The target is a DUF2190 family protein from Sinirhodobacter populi.

Target sequence: MKNYLYSGDSLYLPVDFDAKAGDVVVAGKLVGVASADATAGDRVVLVTRGVFWINKTANDVFAIGDAVYWNATTKRATATATGNALIGVATEPAVASASVIQVKVG

Starting antibody Fv, with heavy (HC) and light (LC) chains each numbered sequentially: VH: QVQLVQSGAEVKKPGASVKVSCKASGYTFTDYLIHWVRQAPGQGLEWMGWINAYNGETNYTQMFQGRVTMTRDTSISTAYMEVSRLRSDDTAVYYCARPTPGKGSGATFAVWGKGTTVTVSS VL: QSALTQPPSASGSPGQSVTISCTGTSSDVGNIGAVSWYQQHPGKAPKLMIYEDSKRPSGVPDRFSGSKSGNTASLTVSGLQAEDEADYYCSSLAADDIYVFGGGTKLTVL

In silico complex, binder last:
Amino acid sequence: MKNYLYSGDSLYLPVDFDAKAGDVVVAGKLVGVASADATAGDRVVLVTRGVFWINKTANDVFAIGDAVYWNATTKRATATATGNALIGVATEPAVASASVIQVKVG
Amino acid sequence: QVQLVQSGAEVKKPGASVKVSCKASGYTFTDYLIHWVRQAPGQGLEWMGWINAYNGETNYTQMFQGRVTMTRDTSISTAYMEVSRLRSDDTAVYYCARPTPGKGSGATFAVWGKGTTVTVSS
Amino acid sequence: QSALTQPPSASGSPGQSVTISCTGTSSDVGNIGAVSWYQQHPGKAPKLMIYEDSKRPSGVPDRFSGSKSGNTASLTVSGLQAEDEADYYCSSLAADDIYVFGGGTKLTVL
Repeated sequence: MKNYLYSGDSLYLPVDFDAKAGDVVVAGKLVGVASADATAGDRVVLVTRGVFWINKTANDVFAIGDAVYWNATTKRATATATGNALIGVATEPAVASASVIQVKVG
Repeated sequence: QVQLVQSGAEVKKPGASVKVSCKASGYTFTDYLIHWVRQAPGQGLEWMGWINAYNGETNYTQMFQGRVTMTRDTSISTAYMEVSRLRSDDTAVYYCARPTPGKGSGATFAVWGKGTTVTVSS
Repeated sequence: QSALTQPPSASGSPGQSVTISCTGTSSDVGNIGAVSWYQQHPGKAPKLMIYEDSKRPSGVPDRFSGSKSGNTASLTVSGLQAEDEADYYCSSLAADDIYVFGGGTKLTVL
């Protein structure tokens, strides 16, 4: 292929907040997980494909295959679509008491 | 039927402690959090904190840090909330509550206990 | 301390509609999250009326409706009946899994 650049499983993109390694980063329609700490305005490698443990909003419940959204204010995965970016799908069920959810990003 | 059954009314003196129980039935106790909410006479609802029934982790509002202890006993599906160093302004009805069953927002309290009146007077 | 502001009272005549507002007032919260509404009659535990801004639990009449625009949520009670006279509270999730209630609104049916 003459137009292949790279897999896109990782992207080197700027962040607009102080990010920690493991943070979910949403840039428009792009969703990734920060591979390292980065200061607002700096670039970081975002992993755009994989299954991650992401902190879950307390009381939210997920079944396998449920859409998972990101609350950028609380920095937690949520089942609530309104006001929150879609980041992937659940790969394990999570009951209300679960602290984390496994999310397939990408 | 999903129910939360709370312990009976308590009268305490300032400086004492009170421990309120909340027995859950009709659902898998360890799948949920139990929230505690109080209401002083003539006042609004005040969220105190939650306990994770599975692992015992707690999250308290800052106003209650250091005075509130939430625990649970999974063998009898019961949550407990204890307030120490009671003051007269701790006089209130104390409720336990559980979130909506199934998928939903974390801000939803669908099941409530009937409340436990704690009176602190000298 | 409530991060959510409600009017202390509201009133209407039977058959009319009343709207109760709930506005985020704390800078620490930013925009309010998903909002729930609770009805409380004297001496009773609160009852969930609306969740996720506008959804009704089974058994709640459709004359109770909720909406949210920006940082303000609204509960509308249409076709007012005497039993609607109660206190109404909004609730939302704040940062760090802290939950907040509004100060409450006493609804009087005239």

All structures and binding outcomes here are computed predictions, not measurements.

What do HC N52Y and LC D97E do to the binding of the starting design, our first template? They are predicted to impair it. In the template, HC N52 rests against target S97 and hydrogen-bonds to its backbone, while LC D97 forms a salt bridge with target R76. The variant cannot be placed reliably on the target. Glutamate keeps the charge but adds length, and tyrosine is much bulkier than asparagine, so either may spoil the fit.

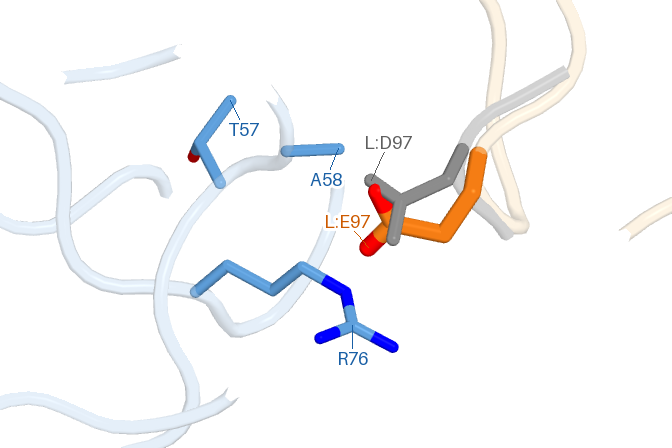
LC D97E, overlaid on the template's pose near target T57, A58 and R76, with the old side chain gray, the new one orange and the target blue. Only one of the repeated predictions is pictured each time, with dashes for its possible hydrogen bonds; the discussion ignores those that don't recur across predictions.

Do HC N52Q and HC S105Q improve recognition of the target? No, predicted recognition worsens, and no dependable binding position emerges. Glutamine keeps the amide of HC N52 but extends it, perhaps too far for the bond to target S97. HC S105, which only grazes target D60 and T80, also grows and may share the blame.

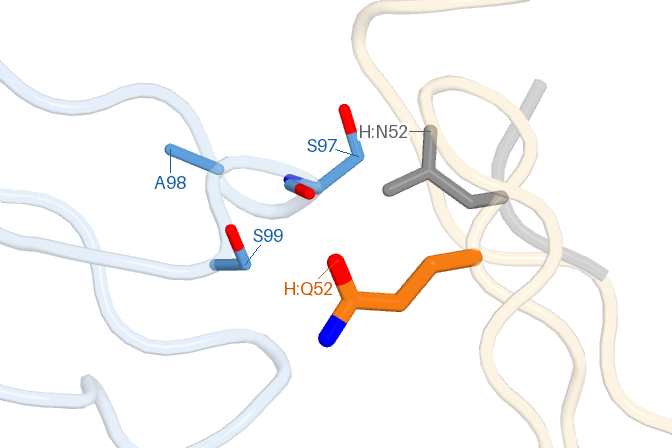
HC N52Q beside target S97, A98 and S99.

Would HC D31H and HC S105I tighten or loosen the grip on the target? Loosen it, the prediction says, leaving the pose uncertain. In the template, HC D31 lies against target V95, and its backbone hydrogen-bonds to target A96 and S97. A histidine ring could disturb this close approach, as could a branched, nonpolar side chain at HC 105.

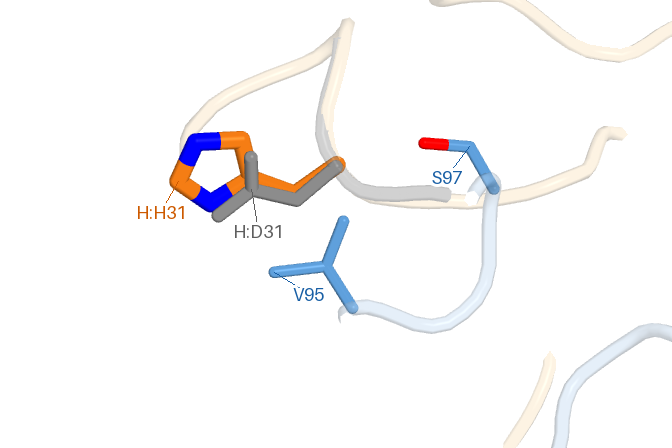
HC D31H, overlaid on the template's pose near target V95 and S97.

How do HC L33H and HC P99W affect binding? They are expected to weaken it. HC L33 sits against target A58, N59 and S97, and HC P99 also meets N59. The variant has no trustworthy pose, plausibly because two aromatic rings crowd the space around that asparagine.

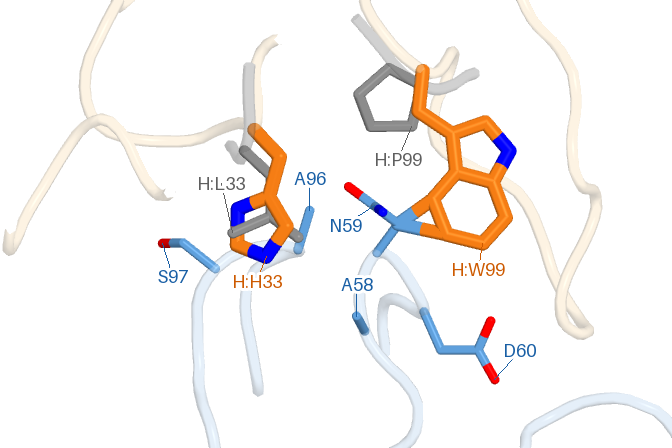
HC L33H and P99W with target A58, N59, D60, A96 and S97.

Is the target better recognized with HC D31T, G104R and G106S? No, modelled recognition declines and the docking becomes unreliable. Besides replacing the aspartate next to target V95, this step removes two glycines from CDR-H3. HC G104 skims target V61 and A79, and the backbone of HC G106 hydrogen-bonds to target N59 and D60. Added side chains might hinder the loop's approach.

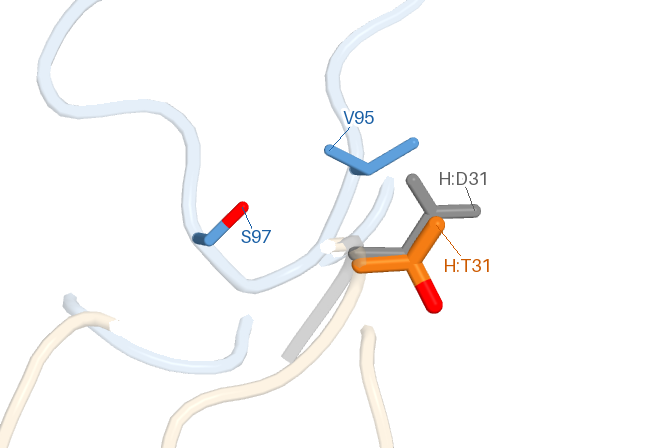
HC D31T, overlaid on the template's pose near target V95 and S97.

Would HC P101S and LC A94G strengthen or weaken the hold? Neither, likely: predicted binding is about the same, and the template stays. HC 101 has no lasting target contact as proline or serine, and LC 94 just brushes target T74 as alanine or glycine. Both seem peripheral.

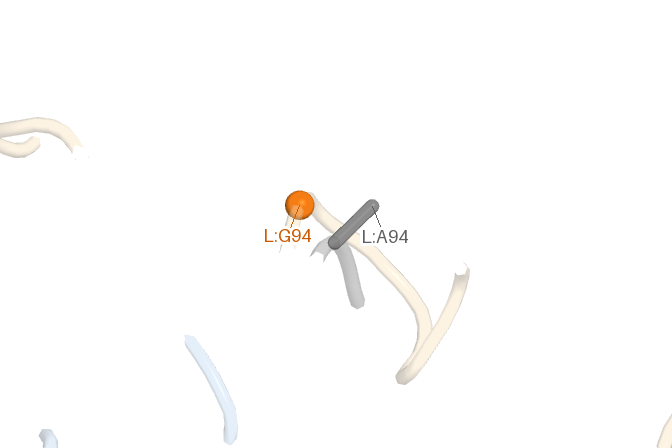
LC A94G, with no target residue near enough to be drawn.

What happens to binding with HC D31S and G106N? It is predicted to suffer, with no clear placement on the target. Both positions hydrogen-bond through their backbones in the template, HC 31 to target A96 and S97, and HC 106 to target N59 and D60. Such bonds can survive a mutation in principle, but they depend on a loop shape that the new side chains may alter.

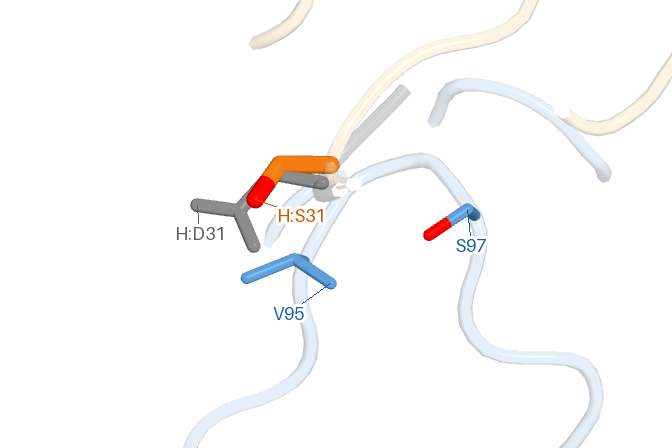
HC D31S beside target V95 and S97.

Do HC T30S and L33A confer improved recognition? No, computed recognition worsens and the pose is in doubt. Serine retains the backbone through which HC T30 bonds to target S97. Alanine lacks most of the leucine surface that met target A58, N59 and S97, so a gap is a possible cause, though the mutations are not tested apart.

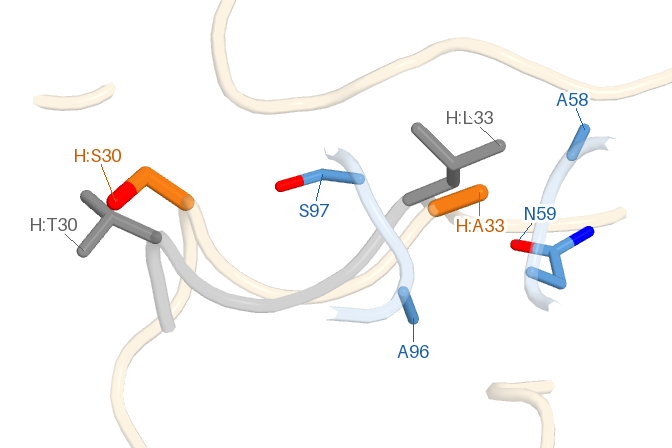
HC L33A and T30S with target A58, N59, A96 and S97.

Would HC D31I, HC S105T and LC D97V tighten or loosen the grip? They are expected to loosen it, and the model finds no convincing pose. Isoleucine might seem a natural partner for target V95, but it branches close to a backbone that bonds to the target. Valine at LC 97 also gives up the charge that paired with target R76.

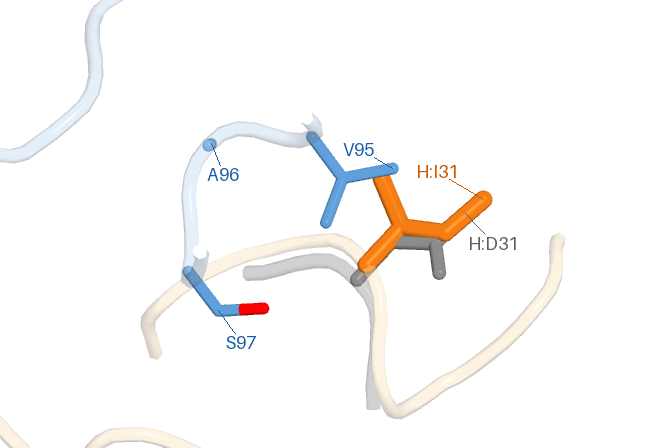
HC D31I beside target V95, A96 and S97.

What does HC D31I do to binding when paired with HC S105A? The pair is predicted to impair it, again without a reliable pose. LC D97 is intact here, and alanine is a modest change at a position that hardly meets the target. Suspicion falls on losing HC D31, although every replacement of it comes with a CDR-H3 mutation.

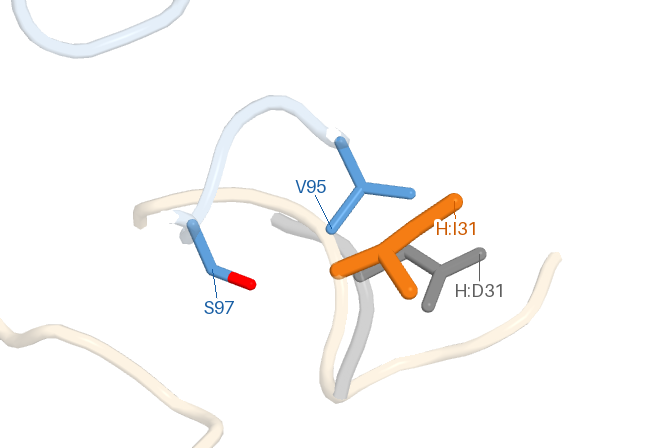
HC D31I, overlaid on the template's pose near target V95 and S97.

Do HC Y32F and G102Q improve recognition? Yes, predicted recognition improves, and this variant becomes the template. The contacts do not explain why. HC Y32 rested on target A96, whereas phenylalanine, lacking the hydroxyl, only grazes A96 and S97. HC 102 brushes target V61 both before and after, and LC Y99 loses its hydrogen bond to the backbone of target A58.

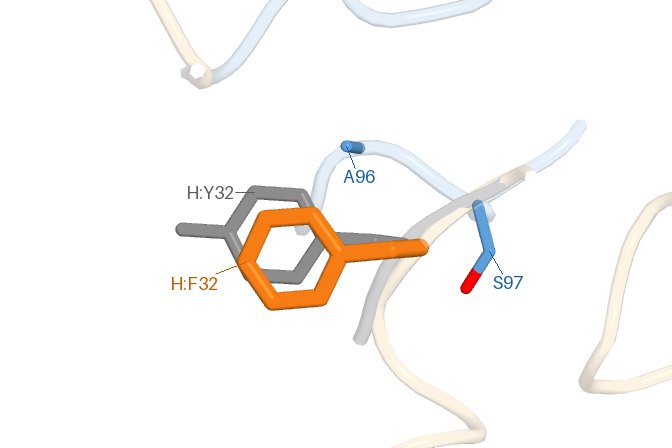
HC Y32F beside target A96 and S97.

Would HC P99T and K103H tighten or loosen the grip? Tighten it greatly, by prediction, and both mutations join the template. HC T99 keeps proline's contact with target N59 and adds a hydrogen bond to it. HC K103 formed a salt bridge with target D66; histidine hydrogen-bonds to D66 instead and also lies against target V61, F62 and A63. The backbones of HC G104 and G106 gain bonds to target V61 and D60, respectively. A ring offering both polarity and packing surface seems well suited here, though threonine may contribute too.

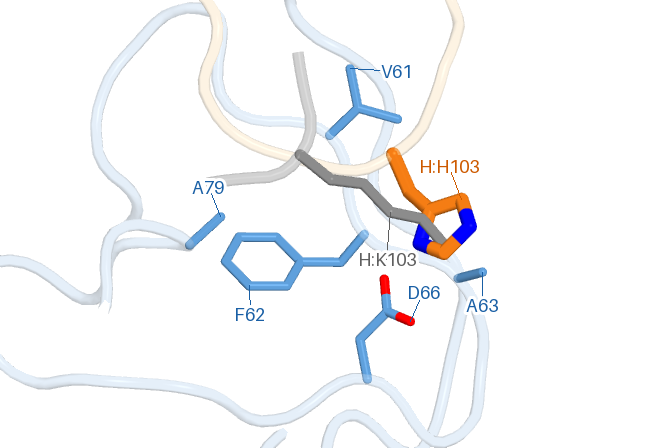
HC K103H among target V61, F62, A63, D66 and A79.

How do HC F32W, L33Y and T99Y affect binding? They are predicted to impair it severely. HC W32 now presses on target V61 and A96, and HC Y33 adds target A58 and A96 to leucine's contacts with N59 and S97. But HC Y99 scarcely reaches N59, and threonine's hydrogen bond is gone. The extra surface apparently cannot make up for a poorer fit around N59.

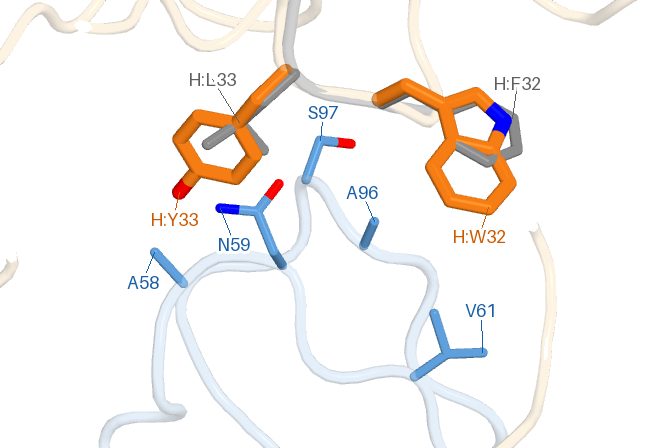
HC L33Y and F32W with target A58, N59, V61, A96 and S97.

Does the binder recognize the target better with HC L33R and H103L? No, predicted recognition is far worse, and the variant cannot be docked with confidence. Arginine brings a long, charged side chain to where leucine met the uncharged target N59 and S97. Leucine at HC 103 cannot reproduce histidine's hydrogen bond to target D66. Either could be costly.

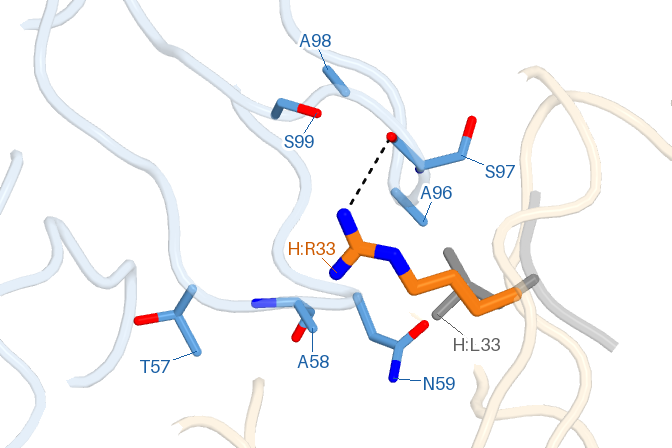
HC L33R with target T57 to N59 and A96 to S99.

Would HC F32L, LC D97T and LC Y99N strengthen or weaken the hold? Weaken it, according to the model. HC 32 still only skims target A96 and S97, and HC L33 picks up contact with A96. However, neither new LC residue keeps a steady contact, so the salt bridge to target R76 and the tyrosine's hydrogen bond to target N59 vanish. HC T99 loses its bond to N59 too. These polar losses probably account for the decline.

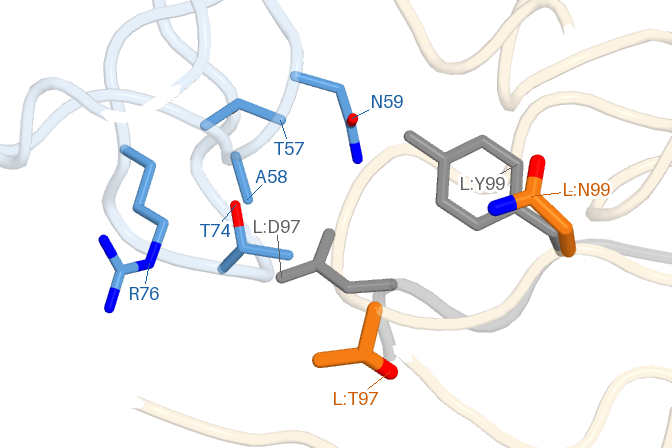
LC D97T and Y99N with target T57, A58, N59, T74 and R76.

What do HC Y54D and G104L do to binding? They are expected to impair it. HC 54 merely brushes target S97 in either form, and HC L104 preserves the backbone bond to target V61. HC L33 gains contact with target A58, and HC S105 with target A79 and T80, but LC Y99 no longer hydrogen-bonds to target N59. That loss may outweigh the added packing.

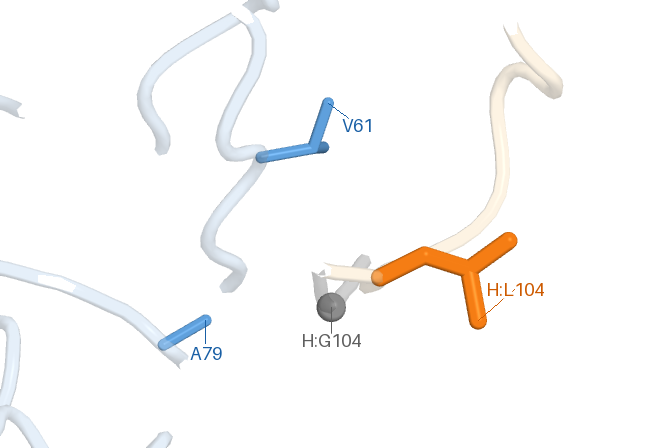
HC G104L beside target V61 and A79.

Do HC L33N, HC T108S and LC G33A confer improved recognition? Yes, recognition is predicted to improve, and all three are kept. HC N33 gives up leucine's contact with target S97 but both touches and hydrogen-bonds to target N59, while HC T99 loses its own bond to that residue. HC F32 settles onto target A96, LC A33 newly grazes target T80 and T82, and HC 108 still has no steady contact. Pairing amide with amide is a plausible source of the gain, but it is not isolated.

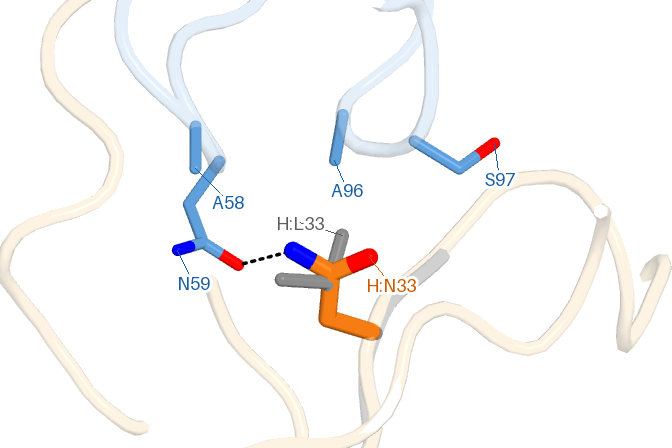
HC L33N with target A58, N59, A96 and S97.

The best design overall carries HC Y32F, L33N, T99 in place of P99, G102Q, K103H and T108S, together with LC G33A. It is predicted to bind far better than the starting design, with a confidently modelled interface.

Final sequence: VH: QVQLVQSGAEVKKPGASVKVSCKASGYTFTDFNIHWVRQAPGQGLEWMGWINAYNGETNYTQMFQGRVTMTRDTSISTAYMEVSRLRSDDTAVYYCARTTPQHGSGASFAVWGKGTTVTVSS VL: QSALTQPPSASGSPGQSVTISCTGTSSDVGNIAAVSWYQQHPGKAPKLMIYEDSKRPSGVPDRFSGSKSGNTASLTVSGLQAEDEADYYCSSLAADDIYVFGGGTKLTVL

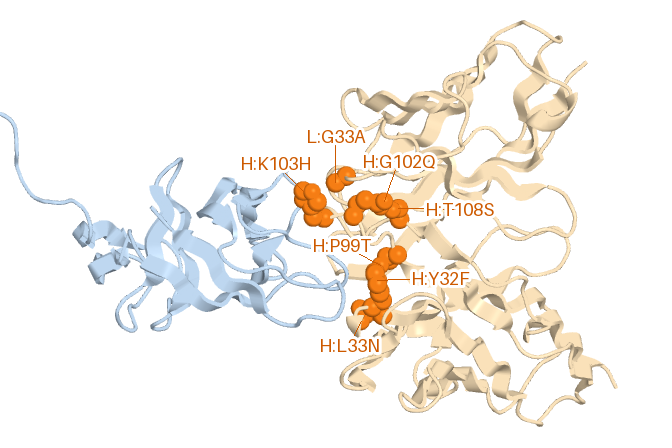
The final complex, with the target pale blue, the binder pale orange and side chains that differ from the start as orange spheres.

For this target, the predictions favor compact polar partners around its loop residue N59. HC N33, HC H35 and LC Y99 hydrogen-bond to it, HC T99 rests against it, and HC W50 covers the neighboring target A58. Along target V95 to S97, they favor keeping HC T30 and D31 with their backbone bonds, phenylalanine at HC 32, and the short amide of HC N52.

In CDR-H3, the favored arrangement has histidine at HC 103, covering target V61 to A63 while bonding to D66, and glycines at HC 104 and 106, whose backbones bond to target V61 and D60. Target R76 is best served by keeping the aspartate at LC 97.

The predictions argue against large side chains at HC 33, 52 and 99, against replacing HC D31, and against trading polar bonds for more packing. Because every step combines mutations, these preferences for individual positions remain inferences.